The target was an Archease domain-containing protein, with the sequence: MPHTADVRLLTASETLPGLFIEALQGMVEIMKPIIKVKAKPVKRRISVESPDRTSLLIDFLNEALSMSEINKETYTDVIWKNFAENSLTAELVGKSVAGFQKDIKAVTYHEAKIKQNKKGNWETVIVFDI

The starting design was a 72-residue minibinder, with the sequence: SPEHFSPAQQRAARRALRRAIRENQEARRRLGPREAPARQRFEDAEGNRYLFIYNRGRYYLLRDGEVIAEAR

Modelled complex:
């Protein structure tokens, strides 16, 4: 049997854009970035289009993950330019890193379903393939 | 840093990237952009381990967390 590890993150927020930020920050906590002594502030434009809001979240996280790996950067804040059900444009805000202690193979669509709970908060589970 | 890769490692990476691009483009045609993986780990015949990334019209191959090859 193949040895595969998954990490399940429950994320929630009072707003839908806030849910995306919480999920991004949760992914960063899993990646455990190695912060440089002379870390440089960075901003990176991101634009994502997807068939529905749940897919949009997963596609957003996979794009941010790829950008983090390509550029050796970590992003912990977002400046929204546009946020809609099927699309977003934003600036990811963060800093340069030396690398990451943990490897994420994929942000999966498994179990993900954005919903509002009884308190009106937005929430979903996100499964990371490690 | 990228300057630490030998010419032989760079040649191997460029071959691996060309193959990965071909496979990715075929997957995108057959399955659609959403179903084709934009990120994939693989090993070449020599046992070199890579991370392939397609991002915003560019292709990247990483080795040991460093970009070793890229193409459009």
């Amino acid at each position: 049997m193949p040895h595969t590890a998954d990490v399940r993150l429950l994320t929630a927020s009072e707003t839908l854009p806030g849910l995306f930020i919480e999920a991004l920050q949760g992914m960063v906590e899993i990646m455990k970035p190695i912060i440089k002594v002379k870390a440089k502030p960075v901003k990176r434009r991101i634009s994502v289009e997807s068939p529905d809001r749940t897919s949009l979240l997963i596609d957003f996280l996979n794009e941010a993950l790829s950008m983090s790996e390509i550029n050796k950067e970590t992003y912990t804040d977002v400046i929204w330019k546009n946020f809609a059900e099927n699309s977003l444009t934003a600036e990811l805000v963060g800093k340069s890193v030396a690398g990451f202690q943990k490897d994420i193979k994929a942000v999966t669509y498994h179990e993900a379903k954005i919903k509002q709970n009884k308190k009106g908060n937005w929430e979903t589970v996100i499964v990371f393939d490690i | 840093s990228p300057e630490h890769f030998s010419p032989a490692q760079q040649r191997a990476a460029r071959r691996a990237l060309r193959r990965a691009i071909r496979e990715n483009q075929e997957a995108r045609r057959r399955l659609g952009p959403r179903e084709a993986p934009a990120r994939q780990r693989f090993e070449d015949a020599e046992g070199n381990r890579y991370l392939f990334i397609y991002n915003r019209g560019r292709y990247y191959l990483l080795r040991d967390g460093e970009v070793i090859a890229e193409a459009r």

The site centred on a helical stretch of the target, where acidic Asp59, Glu63 and Glu69 lay among Leu65, Ser66, Met67 and Ile70. Nearby loops supplied Pro51, Lys72, Asp103 and Ile104, and strands supplied Arg45, Ser47 and Lys105. The binder met this surface with a loop bearing Arg34 and with four strands: Arg39 and Arg41 lay on the first, Ile53 and Asn55 on the second, Tyr60 and Leu62 on the third, and Glu66 on the fourth. All structures and effects on binding came from computation rather than experiment. Each design was made from, and compared with, the best one so far, termed the template.

With R41V+E66T, the binder was predicted to bind better. Its Arg41 had formed salt bridges with target Glu69 and Asp103, whereas valine rested against target Lys105. On the fourth strand, threonine replaced the salt bridge to target Lys72 with a hydrogen bond. Binder Arg56 also reached target Met67, and binder Arg49 came near the like charge of Lys105. The lost salt bridges thus appeared dispensable, although neither mutation could be credited alone. This design became the template.

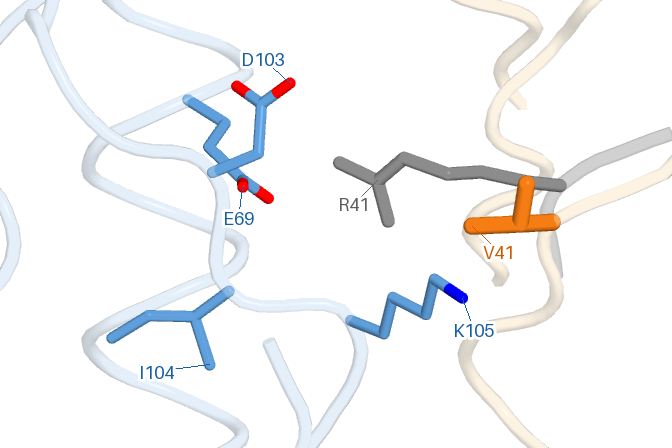
R41V beside target Glu69, Asp103, Ile104 and Lys105, with the old side chain in gray, the new one in orange and target residues in blue. Only one of the repeated predictions is pictured each time, with dashes for its possible hydrogen bonds; the text counts only contacts that most of the models share.

Following R34V+V67L, the modelled complex was far less stable. Binder Arg34 had lain against target Pro51 and paired with Asp59, while binder Val67, on the fourth strand, only grazed target Ile70. The variant could not be placed reliably, so its contacts were unknown, but valine could not have kept the charge pairing.

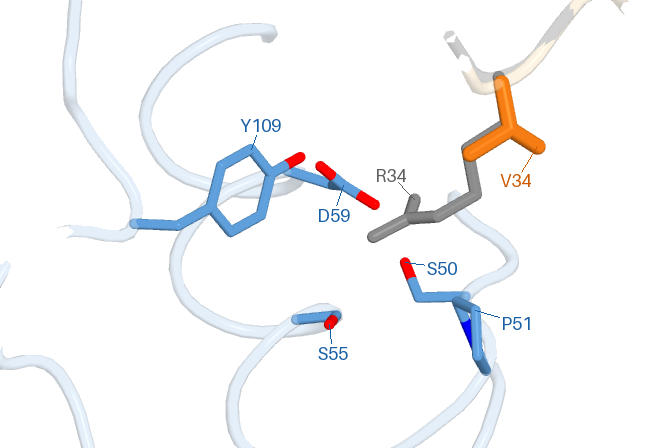
R34V with target Pro51, Ser55, Asp59 and Tyr109.

When T66V was introduced, predicted affinity fell. Valine resembles threonine in size and branching but lacks its hydroxyl, and the hydrogen bond to target Lys72 gave way to a marginal contact. This suggested that the polar group was the useful part of binder Thr66.

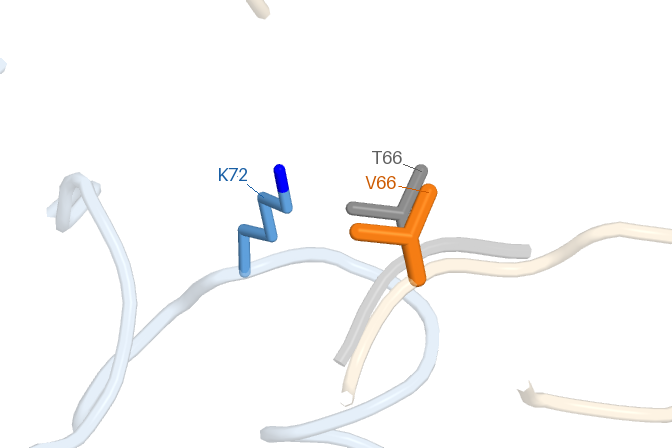
T66V beside target Lys72.

The binder carrying Y60F+V67L was a weaker predicted hit than the template. Its Phe60 still leaned on target Ile70, but Leu67 lost valine's faint contact with that residue. Binder Asn55 also left Ile70, and binder Arg56 shifted its hydrogen bond from the backbone of target Arg45 to that of Ser47. Either the missing hydroxyl or the longer leucine might have unsettled the fit.

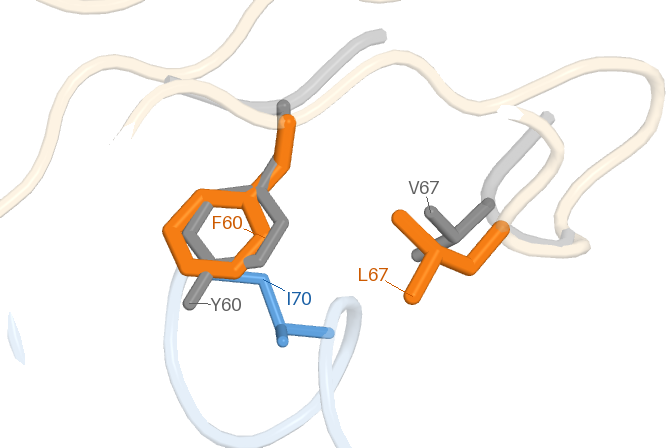
Y60F+V67L around target Ile70.

The R34H+L51F variant was computed to be detrimental to binding. Histidine, shorter than arginine and mostly uncharged, held neither target Pro51 nor Asp59. On the second strand, Leu51 had just brushed target Glu69, and phenylalanine instead met target Lys105. Any benefit from this was apparently outweighed, and binder Ile53 and Arg56 also lost touch with target Ser66 and Met67, respectively.

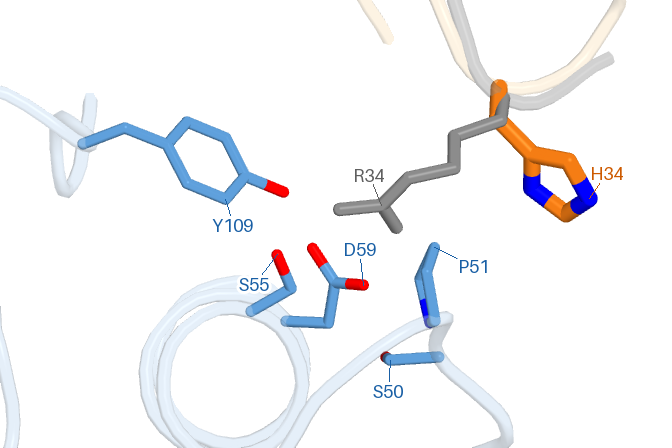
R34H with target Pro51, Ser55, Asp59 and Tyr109.

As for L51Q, the binder ended up with worse predicted binding. It adopted a different pose, in which Gln51 lay against target Pro51 and hydrogen-bonded to Asp52 and Ser55, in place of leucine's slight contact with Glu69. These new bonds belonged to another arrangement and could not be read as additions to the existing interface.

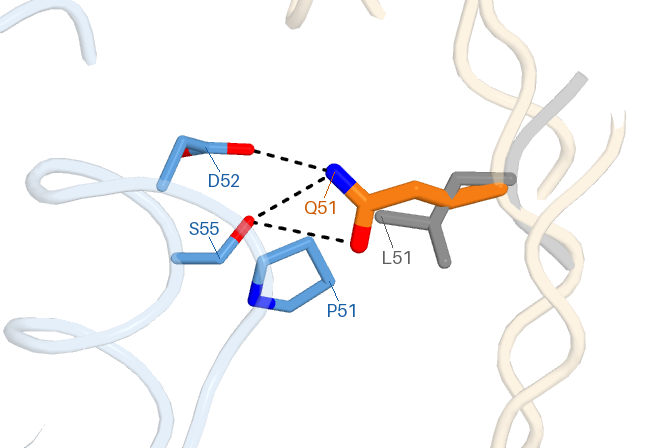
L51Q near target Pro51, Asp52 and Ser55, with the old binder laid onto the new pose.

Following V41Y+N55F, the complex was predicted to be more stable. Binder Tyr41 kept valine's contact with target Lys105 and extended to Asp103. Binder Asn55 had hydrogen-bonded to target Glu63 and touched Ile70; phenylalanine gave up that bond but spread across Glu63, Ser66, Met67 and Ile70. Binder Arg49 moved away from Lys105, and Arg56 from Met67. Broader burial under the rings plausibly explained the gain, though their shares were not separated. Both mutations entered the template.

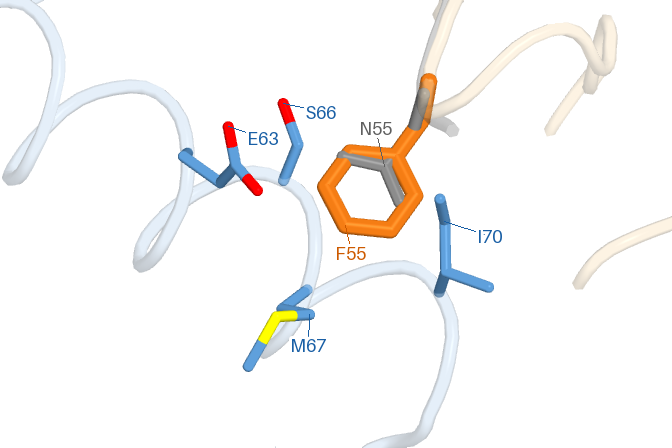
N55F with target Glu63, Ser66, Met67 and Ile70.

When L51P+Y60L was put into this new template, expected affinity fell sharply, and no dependable binding mode emerged. Binder Leu51 had scarcely reached target Glu69, but proline lacks a backbone amide hydrogen and may have disrupted the second strand. Removing the binder's Tyr60 ring from target Ile70 could also have contributed.

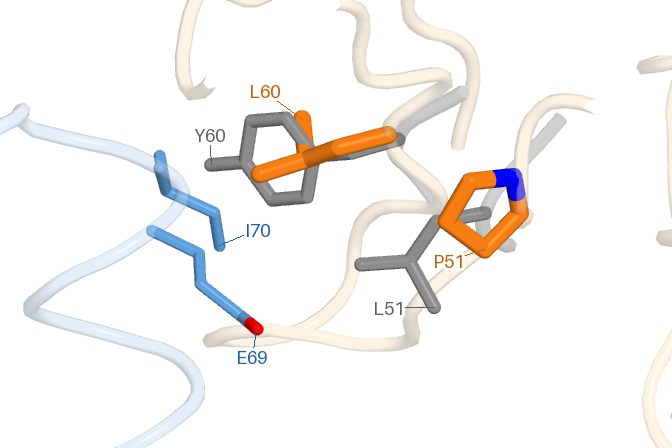
L51P+Y60L near target Glu69 and Ile70, with the variant laid onto the earlier design's pose.

The binder with R34V alone was a weaker predicted hit than the template. Valine made no lasting contact where arginine had engaged target Pro51 and Asp59. This single mutation isolated the cost of replacing Arg34 and implied that the loop needed reach and positive charge to engage this part of the site.

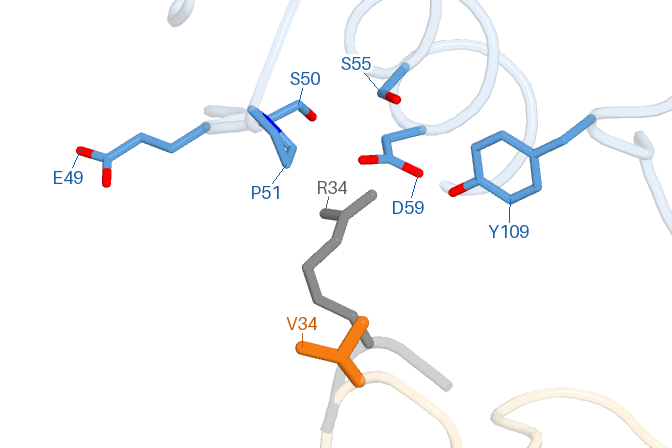
R34V with target Glu49, Pro51, Ser55, Asp59 and Tyr109.

For R39L+F55G, the computed verdict was severely detrimental. Binder Arg39 had lain along target Leu65, paired with Glu69, and hydrogen-bonded to Ser66 and the backbone of Ile104 and Lys105. Leucine could supply none of those polar interactions, and glycine removed the binder's Phe55 ring from the target helix. The variant had no trustworthy placement, and either loss might have been responsible.

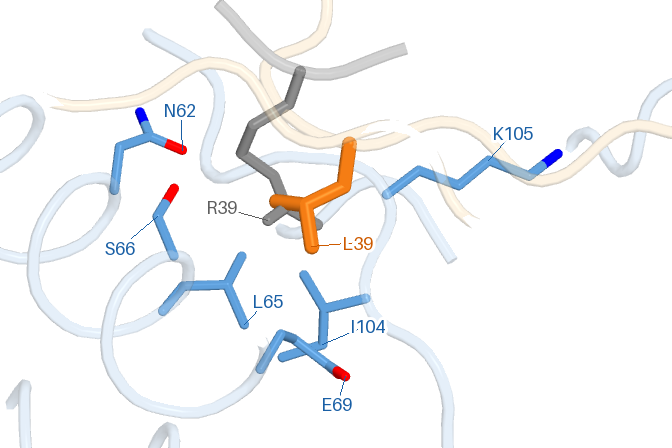
R39L among target Leu65, Ser66, Glu69, Ile104 and Lys105.

With R39Y, the binder was predicted to bind far worse. Again it could not be positioned with confidence, even though its Phe55 was retained. Tyrosine offers bulk and a hydroxyl, but these apparently could not replace a charged guanidinium group that linked target Glu69 to the backbone of Ile104 and Lys105.

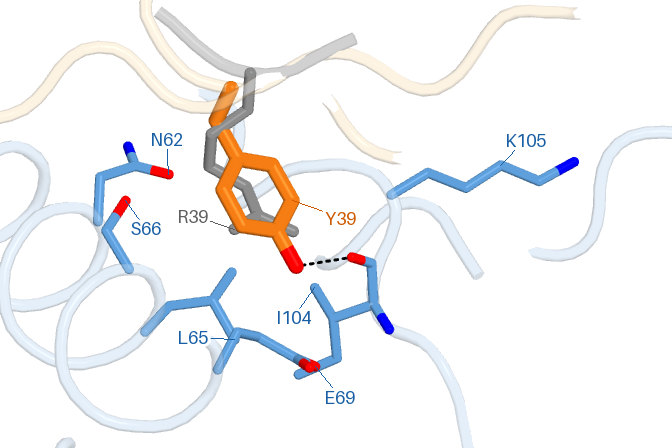
R39Y among target Leu65, Ser66, Glu69, Ile104 and Lys105.

Following Y41R+F55H, the modelled complex was much less stable. Binder Arg41 formed a salt bridge with target Asp103 but lost tyrosine's contact with Lys105. Binder His55 hydrogen-bonded to target Glu63 and still touched Met67 and Ile70, but no longer Ser66. The bond from binder Arg56 to the backbone of target Arg45 also disappeared. At these positions taken together, added polar pairing seemed a poor exchange for coverage by larger, less polar rings.

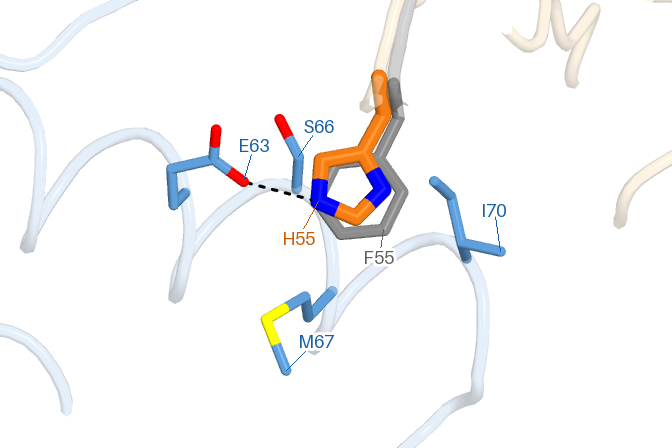
F55H with target Glu63, Ser66, Met67 and Ile70.

When Y60W was introduced, predicted affinity stayed about the same. Tryptophan rested on target Ile70 as tyrosine had, and the larger ring found no further partner. The third strand therefore seemed to tolerate extra aromatic bulk without profiting from it, and the template kept Tyr60.

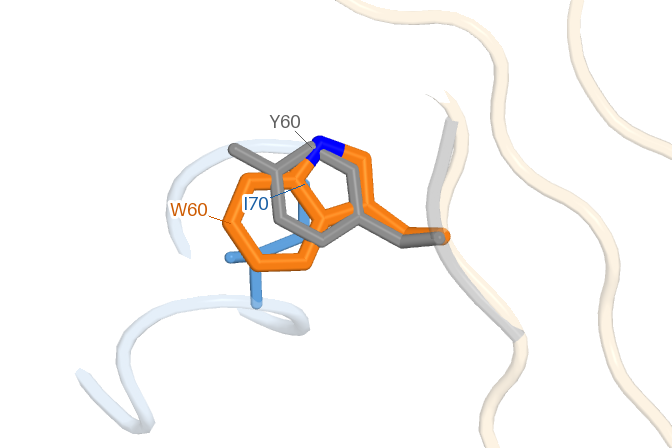
Y60W beside target Ile70.

The binder with A38K was a stronger predicted hit than the template. Neither alanine nor lysine at this loop position, just before binder Arg39, made a persistent contact with the target, so the contacts did not explain the gain. Longer-range attraction to the acidic site was one possibility. Lys38 was carried forward.

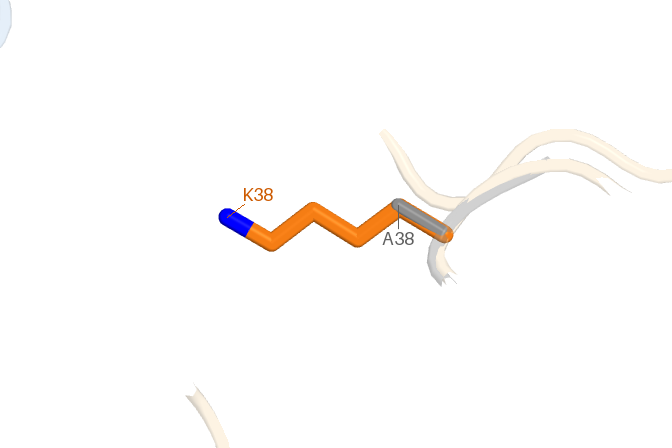
A38K, with no target residue close enough to be drawn.

The R39K+Y41H variant was computed to be highly detrimental. Binder Lys39 preserved the salt bridge to target Glu69 and the bond to the Ile104 backbone, but lost Leu65, Ser66 and the Lys105 backbone. Binder His41 stayed against Lys105 and hydrogen-bonded to target Asp103, where tyrosine had made a packing contact, while binder Ile53 shifted from Ser66 to Glu69. Positive charge alone seemed insufficient at position 39, although the histidine may have shared the blame.

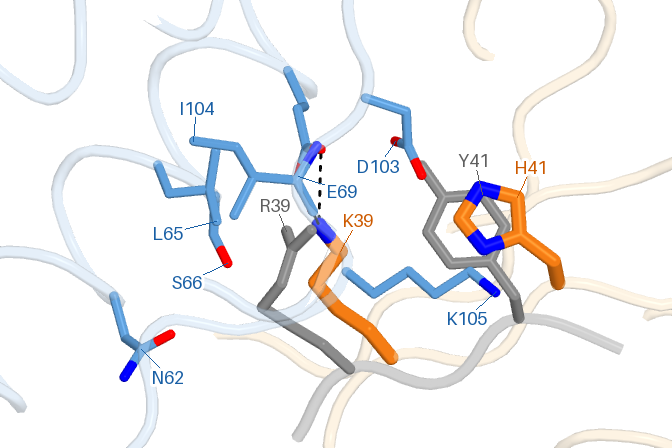
R39K+Y41H among target Leu65, Ser66, Glu69, Asp103, Ile104 and Lys105.

As for R34Q+I53F, predicted binding ended up far worse. Glutamine lost the contacts of binder Arg34 with target Pro51, Ser55 and Asp59. On the second strand, Phe53 touched target Ser66 and Ile70 just as isoleucine had. Binder Tyr41 gained a contact with target Ile130, but binder Arg56 and Thr66 lost their hydrogen bonds to target Arg45 and Lys72. The bulkier ring may have displaced the sheet, compounding the loss in the loop.

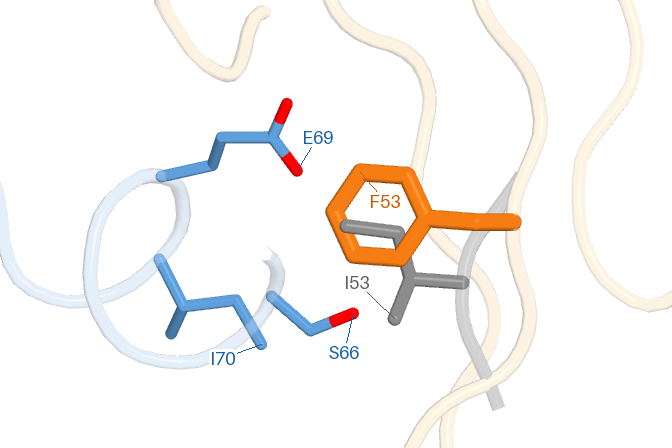
I53F with target Ser66, Glu69 and Ile70.

Following R34Q+R56W, the complex was expected to be far less stable. Binder Gln34 again failed to engage the target. Binder Arg56, also in a loop, had bonded to the backbone of target Arg45 and formed a salt bridge with Glu63; tryptophan instead lay against Ser47 and hydrogen-bonded to Glu63. Removing positive partners from both Asp59 and Glu63 was a likely cause, but the effect of R56W was not isolated.

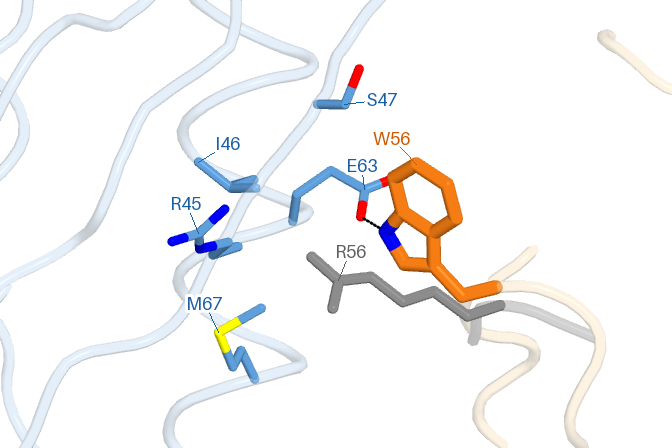
R56W with target Arg45, Ser47, Glu63 and Met67.

When R34M+I53L was introduced, predicted affinity dropped steeply. Methionine is long and flexible but uncharged, and it retained none of arginine's contacts with target Pro51, Ser55 and Asp59, suggesting that length alone was inadequate. Binder Leu53 kept target Ile70 but lost Ser66, so the altered branching may have added to the cost.

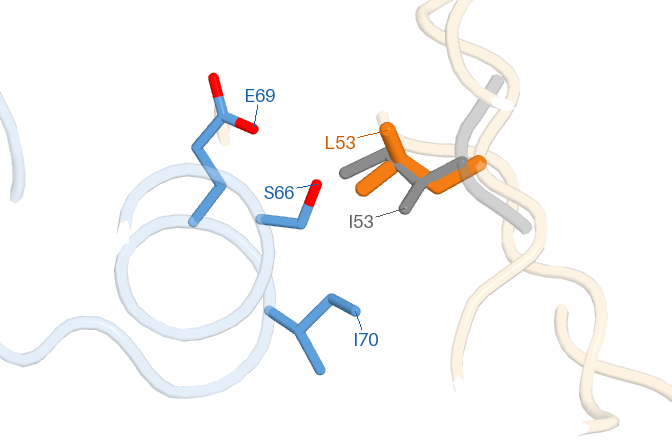
I53L with target Ser66, Glu69 and Ile70.

The best design overall carried A38K+R41Y+N55F+E66T relative to the start. It was predicted to bind far better than the starting design, with a confidently modelled interface, and had the sequence: SPEHFSPAQQRAARRALRRAIRENQEARRRLGPREAPKRQYFEDAEGNRYLFIYFRGRYYLLRDGTVIAEAR

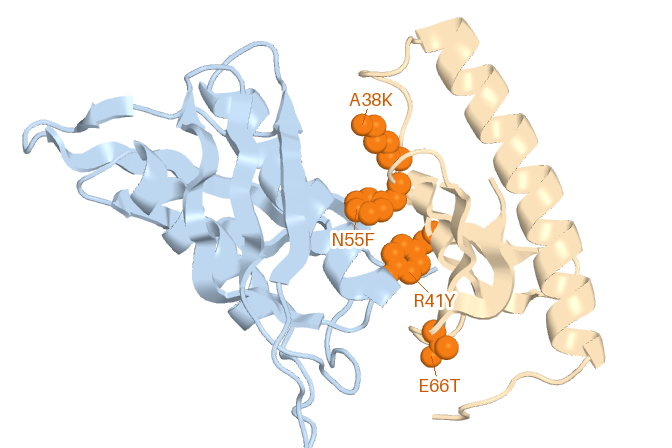
The whole final complex, with the target in pale blue, the binder in pale orange and side chains that differ from the start as orange spheres.

Taken together, the predictions favored a binder that met the target's acidic residues with arginines and covered the helical surface between them with aromatic and aliphatic side chains. Binder Arg39, linking target Glu69 to the backbone of Ile104 and Lys105, and binder Arg34, paired with target Asp59, had the clearest support, since every design that replaced either fared worse. Binder Arg56 played a similar part at target Glu63, on less direct evidence.

Around target Ile70, the favored binder residues were Ile53, Phe55 and Val67, with tyrosine or tryptophan at position 60. The predictions also favored Tyr41 against target Asp103 and Lys105, a hydrogen-bonding threonine at position 66 for target Lys72, and lysine at position 38. They argued against losing the arginines at 34 and 39 or the hydroxyl at 66, against replacing Leu51 despite its slight contact, and against trading the Tyr41 and Phe55 pair for more polar side chains, even where these formed new bonds to the target.